Scientist: The target is bacterial large ribosomal subunit protein uL18: MISTKRAEIRSLRRRLRVKKRLKGTAERPRLVVFRSNKQIYAQLVNDQAGKVLTGCSSLTEELKPQIKNGMKKVEVSKLVGQVLADKAKAKGINQVVFDRSLYLYHGRVKALAEGAREGGLKF

The starting nanobody, numbered sequentially like the target, is: EVQLVESGGGLVQAGESLRLSCAASGSISSANALGWYRQPPGKQREGVAAIILGDDLEYAESVKGRFAISKANAKNTVYLQMNSLRPEDTAVYYCKVLLGGRYYWGQGTQVTVSS

Modelled complex:
Amino acid sequence: MISTKRAEIRSLRRRLRVKKRLKGTAERPRLVVFRSNKQIYAQLVNDQAGKVLTGCSSLTEELKPQIKNGMKKVEVSKLVGQVLADKAKAKGINQVVFDRSLYLYHGRVKALAEGAREGGLKF
Amino acid sequence: EVQLVESGGGLVQAGESLRLSCAASGSISSANALGWYRQPPGKQREGVAAIILGDDLEYAESVKGRFAISKANAKNTVYLQMNSLRPEDTAVYYCKVLLGGRYYWGQGTQVTVSS
Repeated sequence: MISTKRAEIRSLRRRLRVKKRLKGTAERPRLVVFRSNKQIYAQLVNDQAGKVLTGCSSLTEELKPQIKNGMKKVEVSKLVGQVLADKAKAKGINQVVFDRSLYLYHGRVKALAEGAREGGLKF
Repeated sequence: EVQLVESGGGLVQAGESLRLSCAASGSISSANALGWYRQPPGKQREGVAAIILGDDLEYAESVKGRFAISKANAKNTVYLQMNSLRPEDTAVYYCKVLLGGRYYWGQGTQVTVSS
């Protein structure tokens, strides 16, 4: 009984540490990627405040000058990461927590992350 | 390939103004981002101001209301007007351009603000 309670408390503490590590803040927001067959989206999320701080997508308006040249999906994904990073850096955001929960780290997701790193985000 | 050259740095007294220029060797009219960064003594490089996607102006909180970013496409030049300068603004200031999927950086110009 007593040792079972201690095990439950340790397990709860581990779960809280993991949630805290992944939880986005204003200084270290959570970088979340969503993708479909045609589009890729990325957001910086402050989980503490329940707010999206900024974002960038492959939708034409934000990336129109580069996309009009028929860029491949991987190249567009990298550009999305680059623009997201420039937005973030201008706001004083230098580091993020990359959320890998939805997709494997390859292809368009990897390209977006590489673009964000090239733009100066740490993760 | 684009080359960037910053100018306009120098030594000024607190409360004074400086205008930095960043001359590009080619057109910047289609750049996805144009920005100014700074590296204070002993600190990491930090963002100061940016023009995102042609006309979205972003500023660091520490410079809002004091600094203004602008561009002259006809001159291929990005500017940073720095007003009400403080000793904390002392840094090497760098110009950065995102164009054609590539980043270009200037060499930096020193700004020193004495009290």

Colleague: Every structure and binding effect here is computed rather than measured.

Scientist: In the binder, Ile52 rests against target Asp86 and Lys87, Leu98 against target Gln82, and Gly101's backbone hydrogen-bonds to that glutamine. Should I52T+L98F+G101F be avoided?

Colleague: Yes, predicted binding drops. No reliable pose emerges, so the contacts can't tell us which swap is responsible.

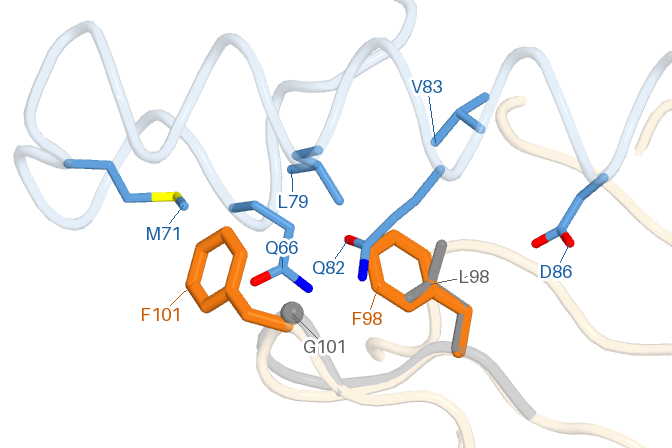
G101F and L98F overlaid on the earlier pose near target Leu79, Gln82 and Asp86, with old side chains gray, new ones orange and target residues blue. These views use one predicted model apiece and draw its polar contacts as dashes; some don't hold up in repeat predictions, and the text doesn't count them.

Scientist: Binder Leu53, in CDR2, sits against target Glu62 and Leu63. Should L53F be considered a gain-of-binding variant?

Colleague: No, it's predicted to lose binding. Its placement is uncertain, though the rigid ring may fit this helical patch less well than leucine.

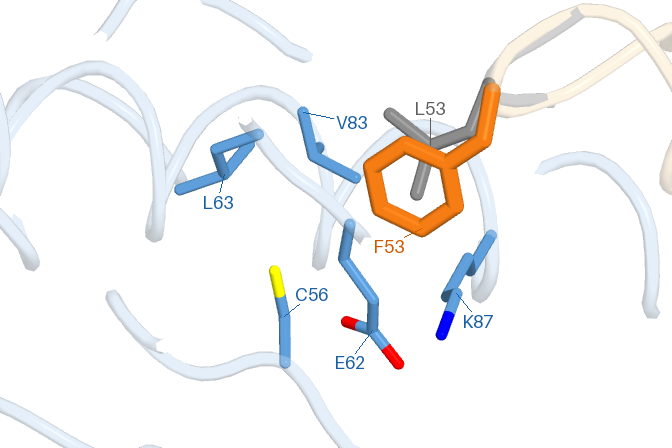
L53F overlaid on the earlier pose near target Glu62, Leu63 and Val83.

Scientist: In CDR3, Leu98 contacts target Gln82, while Gly100 has no steady partner. Might L98Y+G100R bind more poorly?

Colleague: Yes, poorer binding is expected. Without a dependable pose, I can't separate the effects of the added ring and the added charge.

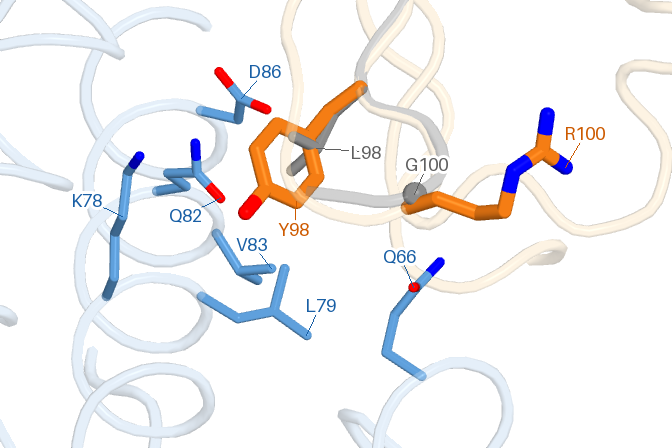
L98Y+G100R overlaid on the earlier pose near target Lys78, Gln82 and Asp86.

Scientist: Binder Asn32, in CDR1, hydrogen-bonds to target Gln66 and touches target Leu79. Is binding gained or reduced with N32L?

Colleague: Neither; it's predicted to stay about the same. Leucine lies against target Leu63, Gln66 and Val83, so nonpolar contact may offset the lost hydrogen bond. The starting design remains the running best.

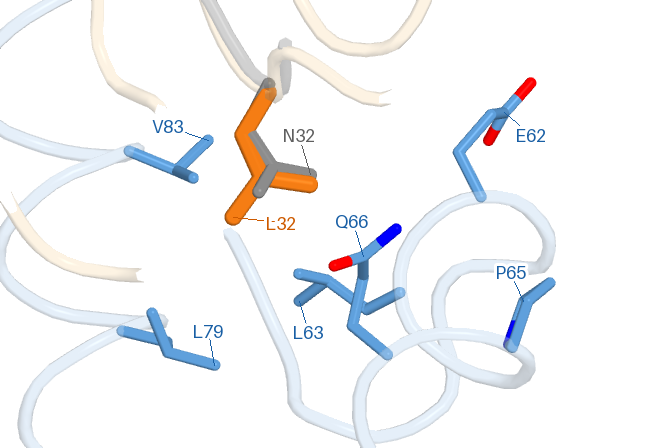
N32L beside target Leu63, Gln66 and Val83.

Scientist: Binder Leu98 leans on target Gln82, and binder Arg102 makes no lasting contact. Could L98H+R102Q boost binding?

Colleague: Yes, a large boost is predicted, making this the running best. His98 contacts and hydrogen-bonds to both target Gln82 and Asp86, although binder Lys96 loses its salt bridge to that aspartate. A compact polar ring probably suits this polar helix face better than leucine. Binder Gln102 has no steady contact, but neither swap is tested alone.

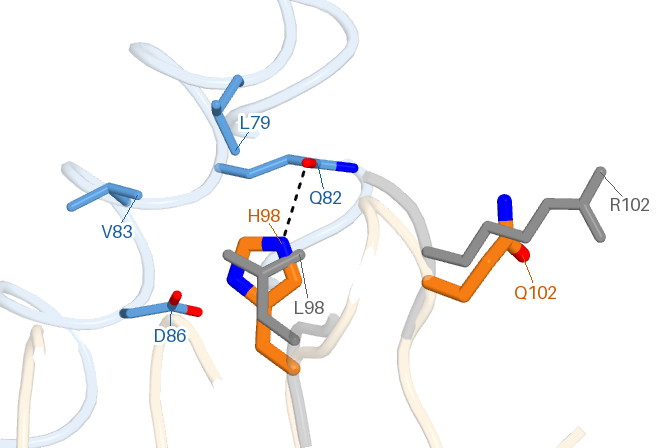
L98H+R102Q with target Gln82 and Asp86.

Scientist: Binder Ser30 hydrogen-bonds through its backbone to target Gln66. What's the verdict on S30L?

Colleague: Unfavourable, with weaker predicted binding. Leucine only grazes Gln66. The larger side chain may shift CDR1 enough to break the backbone bond.

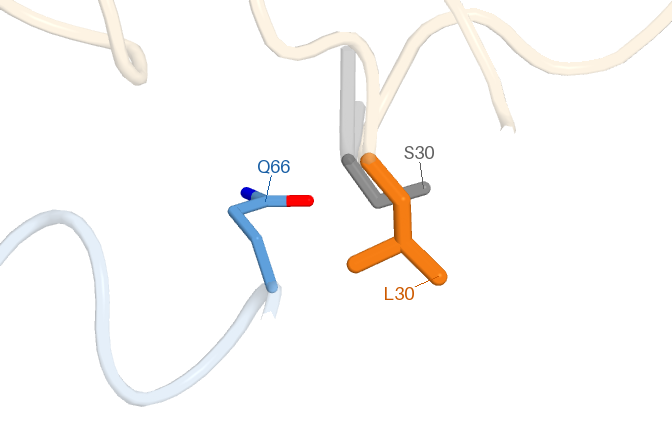
S30L beside target Gln66.

Scientist: Binder Tyr59 brushes target Ala90 and Lys91. Binder Tyr103 nestles among target Gln82, Asp86, Glu118 and Gly119, hydrogen-bonding to Asp86 and Gln82's backbone. Should Y59H+Y103W be avoided?

Colleague: Yes, modelled binding drops sharply, with no trustworthy pose. Tryptophan is bulkier and lacks tyrosine's hydroxyl, which could disrupt those bonds, though Y59H may contribute.

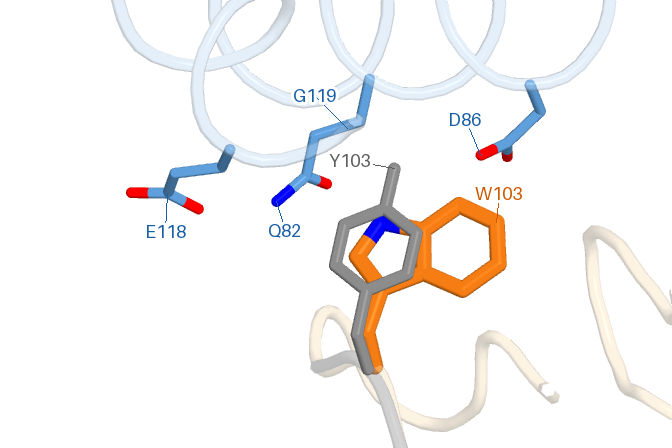
Y103W overlaid on the earlier pose near target Gln82, Asp86, Glu118 and Gly119.

Scientist: Binder Lys96 hydrogen-bonds to the backbone of target Gly119. Should K96R be considered a gain-of-binding variant?

Colleague: Yes, it gains predicted binding and becomes the running best. Arginine keeps that bond and restores the salt bridge to target Asp86. Its longer, forked side chain probably reaches both partners more easily with binder His98 present.

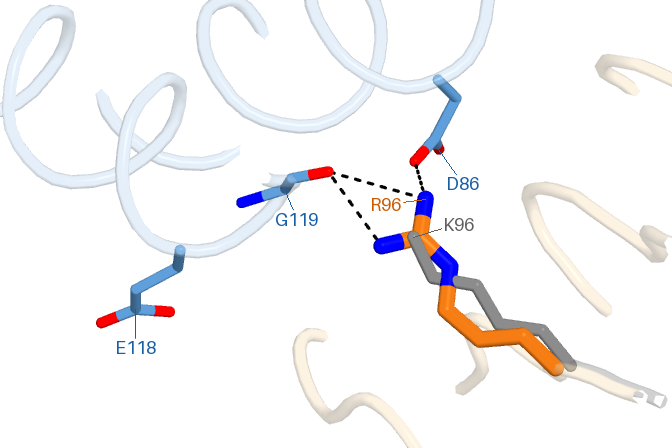
K96R beside target Asp86, Glu118 and Gly119.

Scientist: Binder Asp56 grazes target Lys87, binder Tyr59 skims target Ala90 and Lys91, and binder Gly101's backbone bonds to target Gln82. Might D56E+Y59S+G101S bind more poorly?

Colleague: No; it's expected to bind better, and all three swaps join the running best. Glu56 forms a salt bridge with Lys87, plausibly through its extra reach. The serines keep their predecessors' contacts, while binder Asn32 loses its hydrogen bond to target Gln66. The bridge is a tempting explanation, but it isn't isolated.

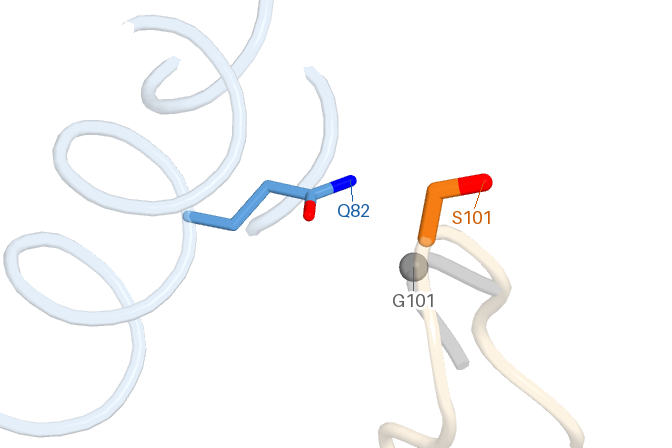
G101S beside target Gln82.

Scientist: Binder Arg96 links target Asp86 and the backbone of target Gly119. Is binding gained or reduced with R96S?

Colleague: Greatly reduced, in the prediction. Serine holds neither partner, presumably because it's too short and has no positive charge to offer the aspartate.

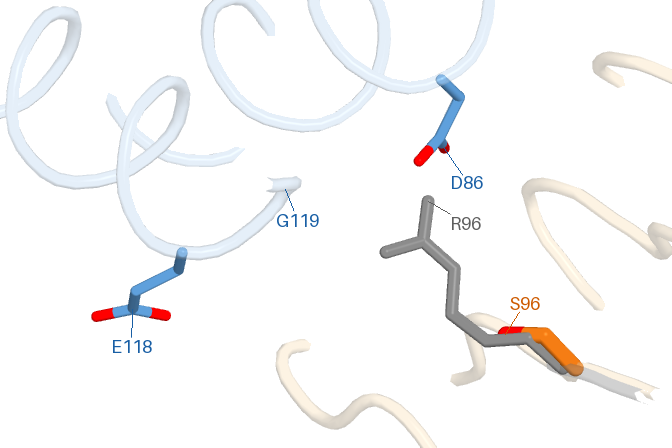
R96S with target Asp86, Glu118 and Gly119.

Scientist: Binder Ser59 hardly meets target Ala90 and Lys91, whereas binder Tyr103 bonds to target Gln82 and Asp86. Could S59Y+Y103L boost binding?

Colleague: No, a large reduction is expected, and the pose is unresolved. Leucine has neither a ring nor a hydroxyl, a likely cost, although the reversion at 59 could also matter.

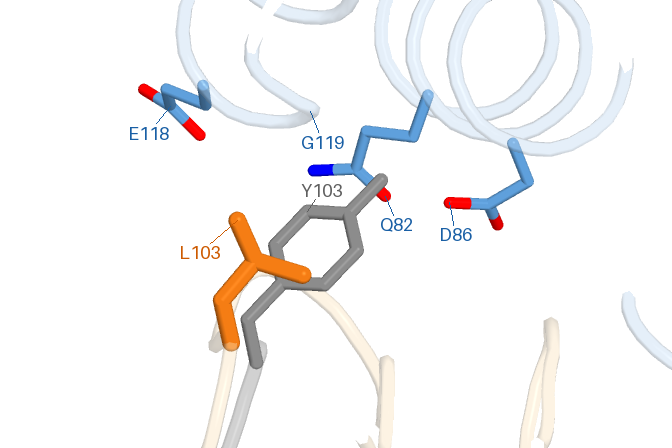
Y103L with target Gln82, Asp86, Glu118 and Gly119.

Scientist: Binder Ser59 skims target Ala90 and Lys91, binder Arg96 holds target Asp86 and Gly119, and binder His98 bonds to target Gln82 and Asp86. What's the verdict on S59Y+R96K+H98L?

Colleague: Unfavourable, with much weaker computed binding. Tyr59 still skims the same residues, and Lys96 makes both of arginine's links, but Leu98 merely rests on Gln82. That points to histidine's lost hydrogen bonds, though all three swaps arrive together.

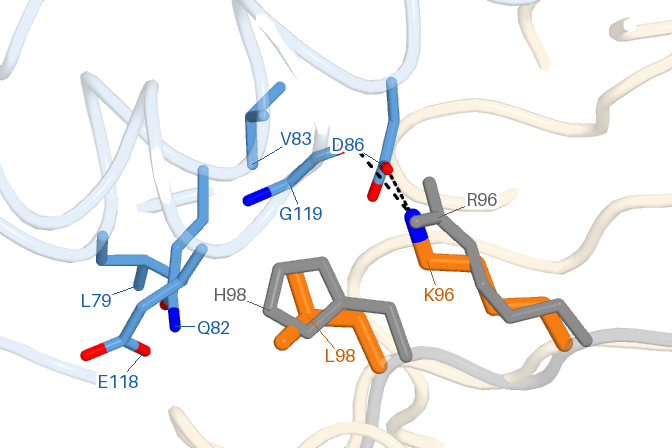
H98L and R96K with target Gln82, Asp86 and Gly119.

Scientist: Binder Ser30's backbone bonds to target Gln66, which binder Asn32 also touches. Should S30V+N32K be avoided?

Colleague: Yes, predicted binding drops. Lys32 gains a hydrogen bond to Gln66 and contact with target Leu79, but Val30 loses the backbone bond. The resemblance to S30L suggests position 30 is the problem.

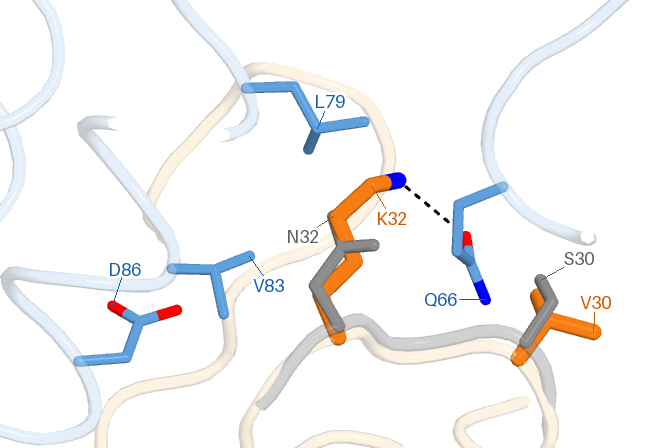
S30V+N32K with target Gln66 and Leu79.

Scientist: Binder Gly100 now brushes target Leu79 and Gln82, and binder Tyr103 retains its bonds to target Gln82 and Asp86. Should G100D+Y103L be considered a gain-of-binding variant?

Colleague: No, it's predicted to lose binding heavily, and can't be placed reliably. Y103L fares badly with different companions, which strengthens the case for tyrosine without clearing G100D.

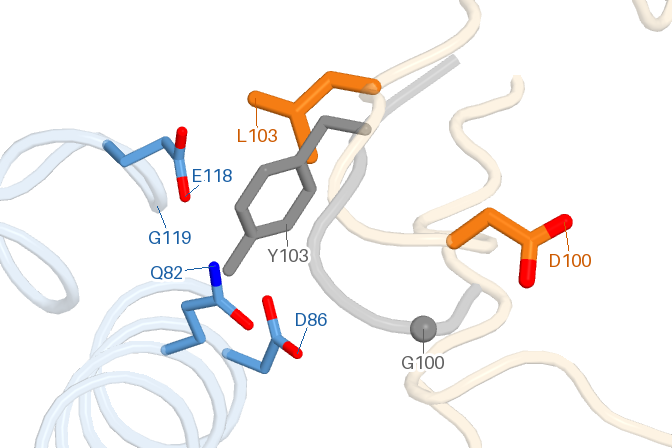
G100D+Y103L with target Gln82, Asp86, Glu118 and Gly119.

Scientist: Binder Leu53 lies against target Glu62, Leu63 and Val83. Binder Arg96 spans target Asp86 and Gly119, and binder Ser101's backbone bonds to target Gln82. Might L53H+R96S+S101Y bind more poorly?

Colleague: Yes, far poorer binding is expected. His53 adds hydrogen bonds to the target's Gln66 and Glu62 backbone. Tyr101 reaches target Glu75, Lys78 and Leu79, bonding to Glu75's backbone. But Ser96 loses both partners, and binder Glu56 ends up near the similarly negative target Glu62. Given how R96S fares alone, losing arginine probably outweighs the additions.

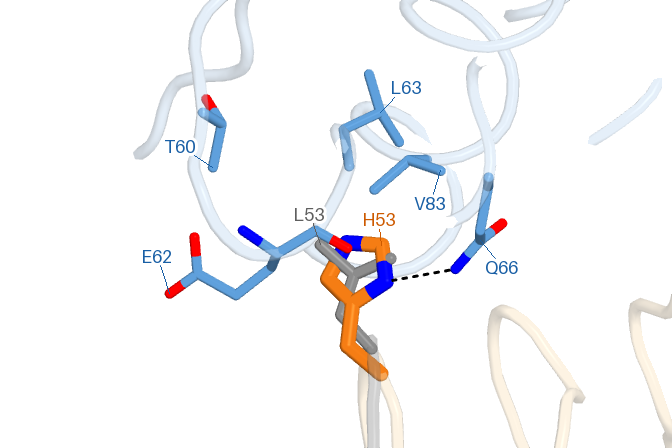
L53H beside target Glu62, Leu63, Gln66 and Val83.

Scientist: Binder Ser30 and Asn32 both meet target Gln66, while binder Tyr103 sits among target Gln82, Asp86, Glu118 and Gly119. Is binding gained or reduced with S30H+N32Y+Y103T?

Colleague: Predicted binding is greatly reduced, with no convincing pose. Threonine has a hydroxyl but probably lacks the reach to replace tyrosine's. The bulkier CDR1 residues may also hurt.

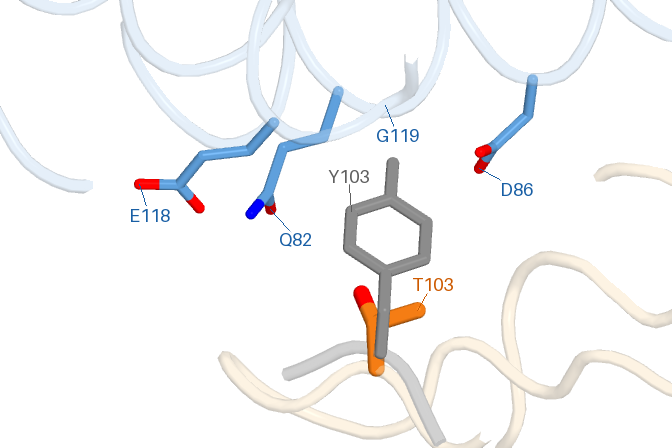
Y103T overlaid on the earlier pose near target Gln82, Asp86, Glu118 and Gly119.

Scientist: Which design is best overall?

Colleague: The one carrying D56E+Y59S+K96R+L98H+G101S+R102Q, predicted to bind far better than the start, with a confidently modelled interface: EVQLVESGGGLVQAGESLRLSCAASGSISSANALGWYRQPPGKQREGVAAIILGDELESAESVKGRFAISKANAKNTVYLQMNSLRPEDTAVYYCRVHLGSQYYWGQGTQVTVSS

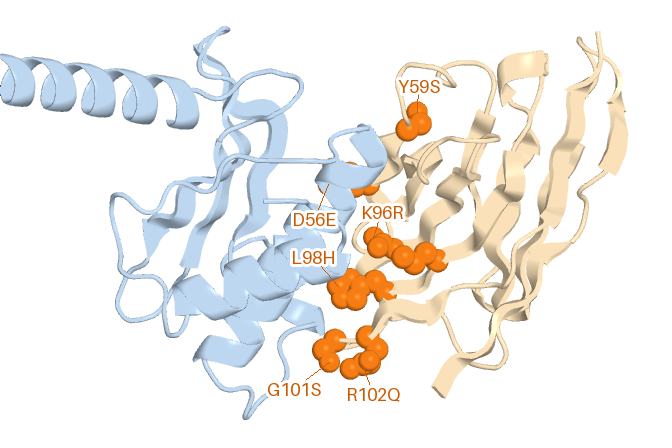
The final complex, with the target pale blue, the binder pale orange and side chains that differ from the start as orange spheres.

Scientist: What does this target want from a binder?

Colleague: The predictions favour a CDR3 that surrounds target Gln82 and Asp86 with polar partners. That means a long, positive side chain at 96, preferably arginine, a hydrogen-bonding histidine at 98, and tyrosine at 103. Single swaps support the choice at 96, while the other two rest on combined variants.

Around that core, they favour a small serine at binder position 30 and leucine at 53. The best model also pairs binder Glu56 and Glu58 with target Lys87 and Lys91. In the framework, Tyr37 rests on target Lys89, and Ala60 shares a backbone hydrogen bond with target Ala90. Binder position 32 tolerates either asparagine or leucine.

The predictions argue against serine at 96, returning to leucine at 98, replacing Tyr103, enlarging position 30 or putting phenylalanine at 53. They also suggest that extra contacts at the edge are a poor trade for the bonds around target Asp86.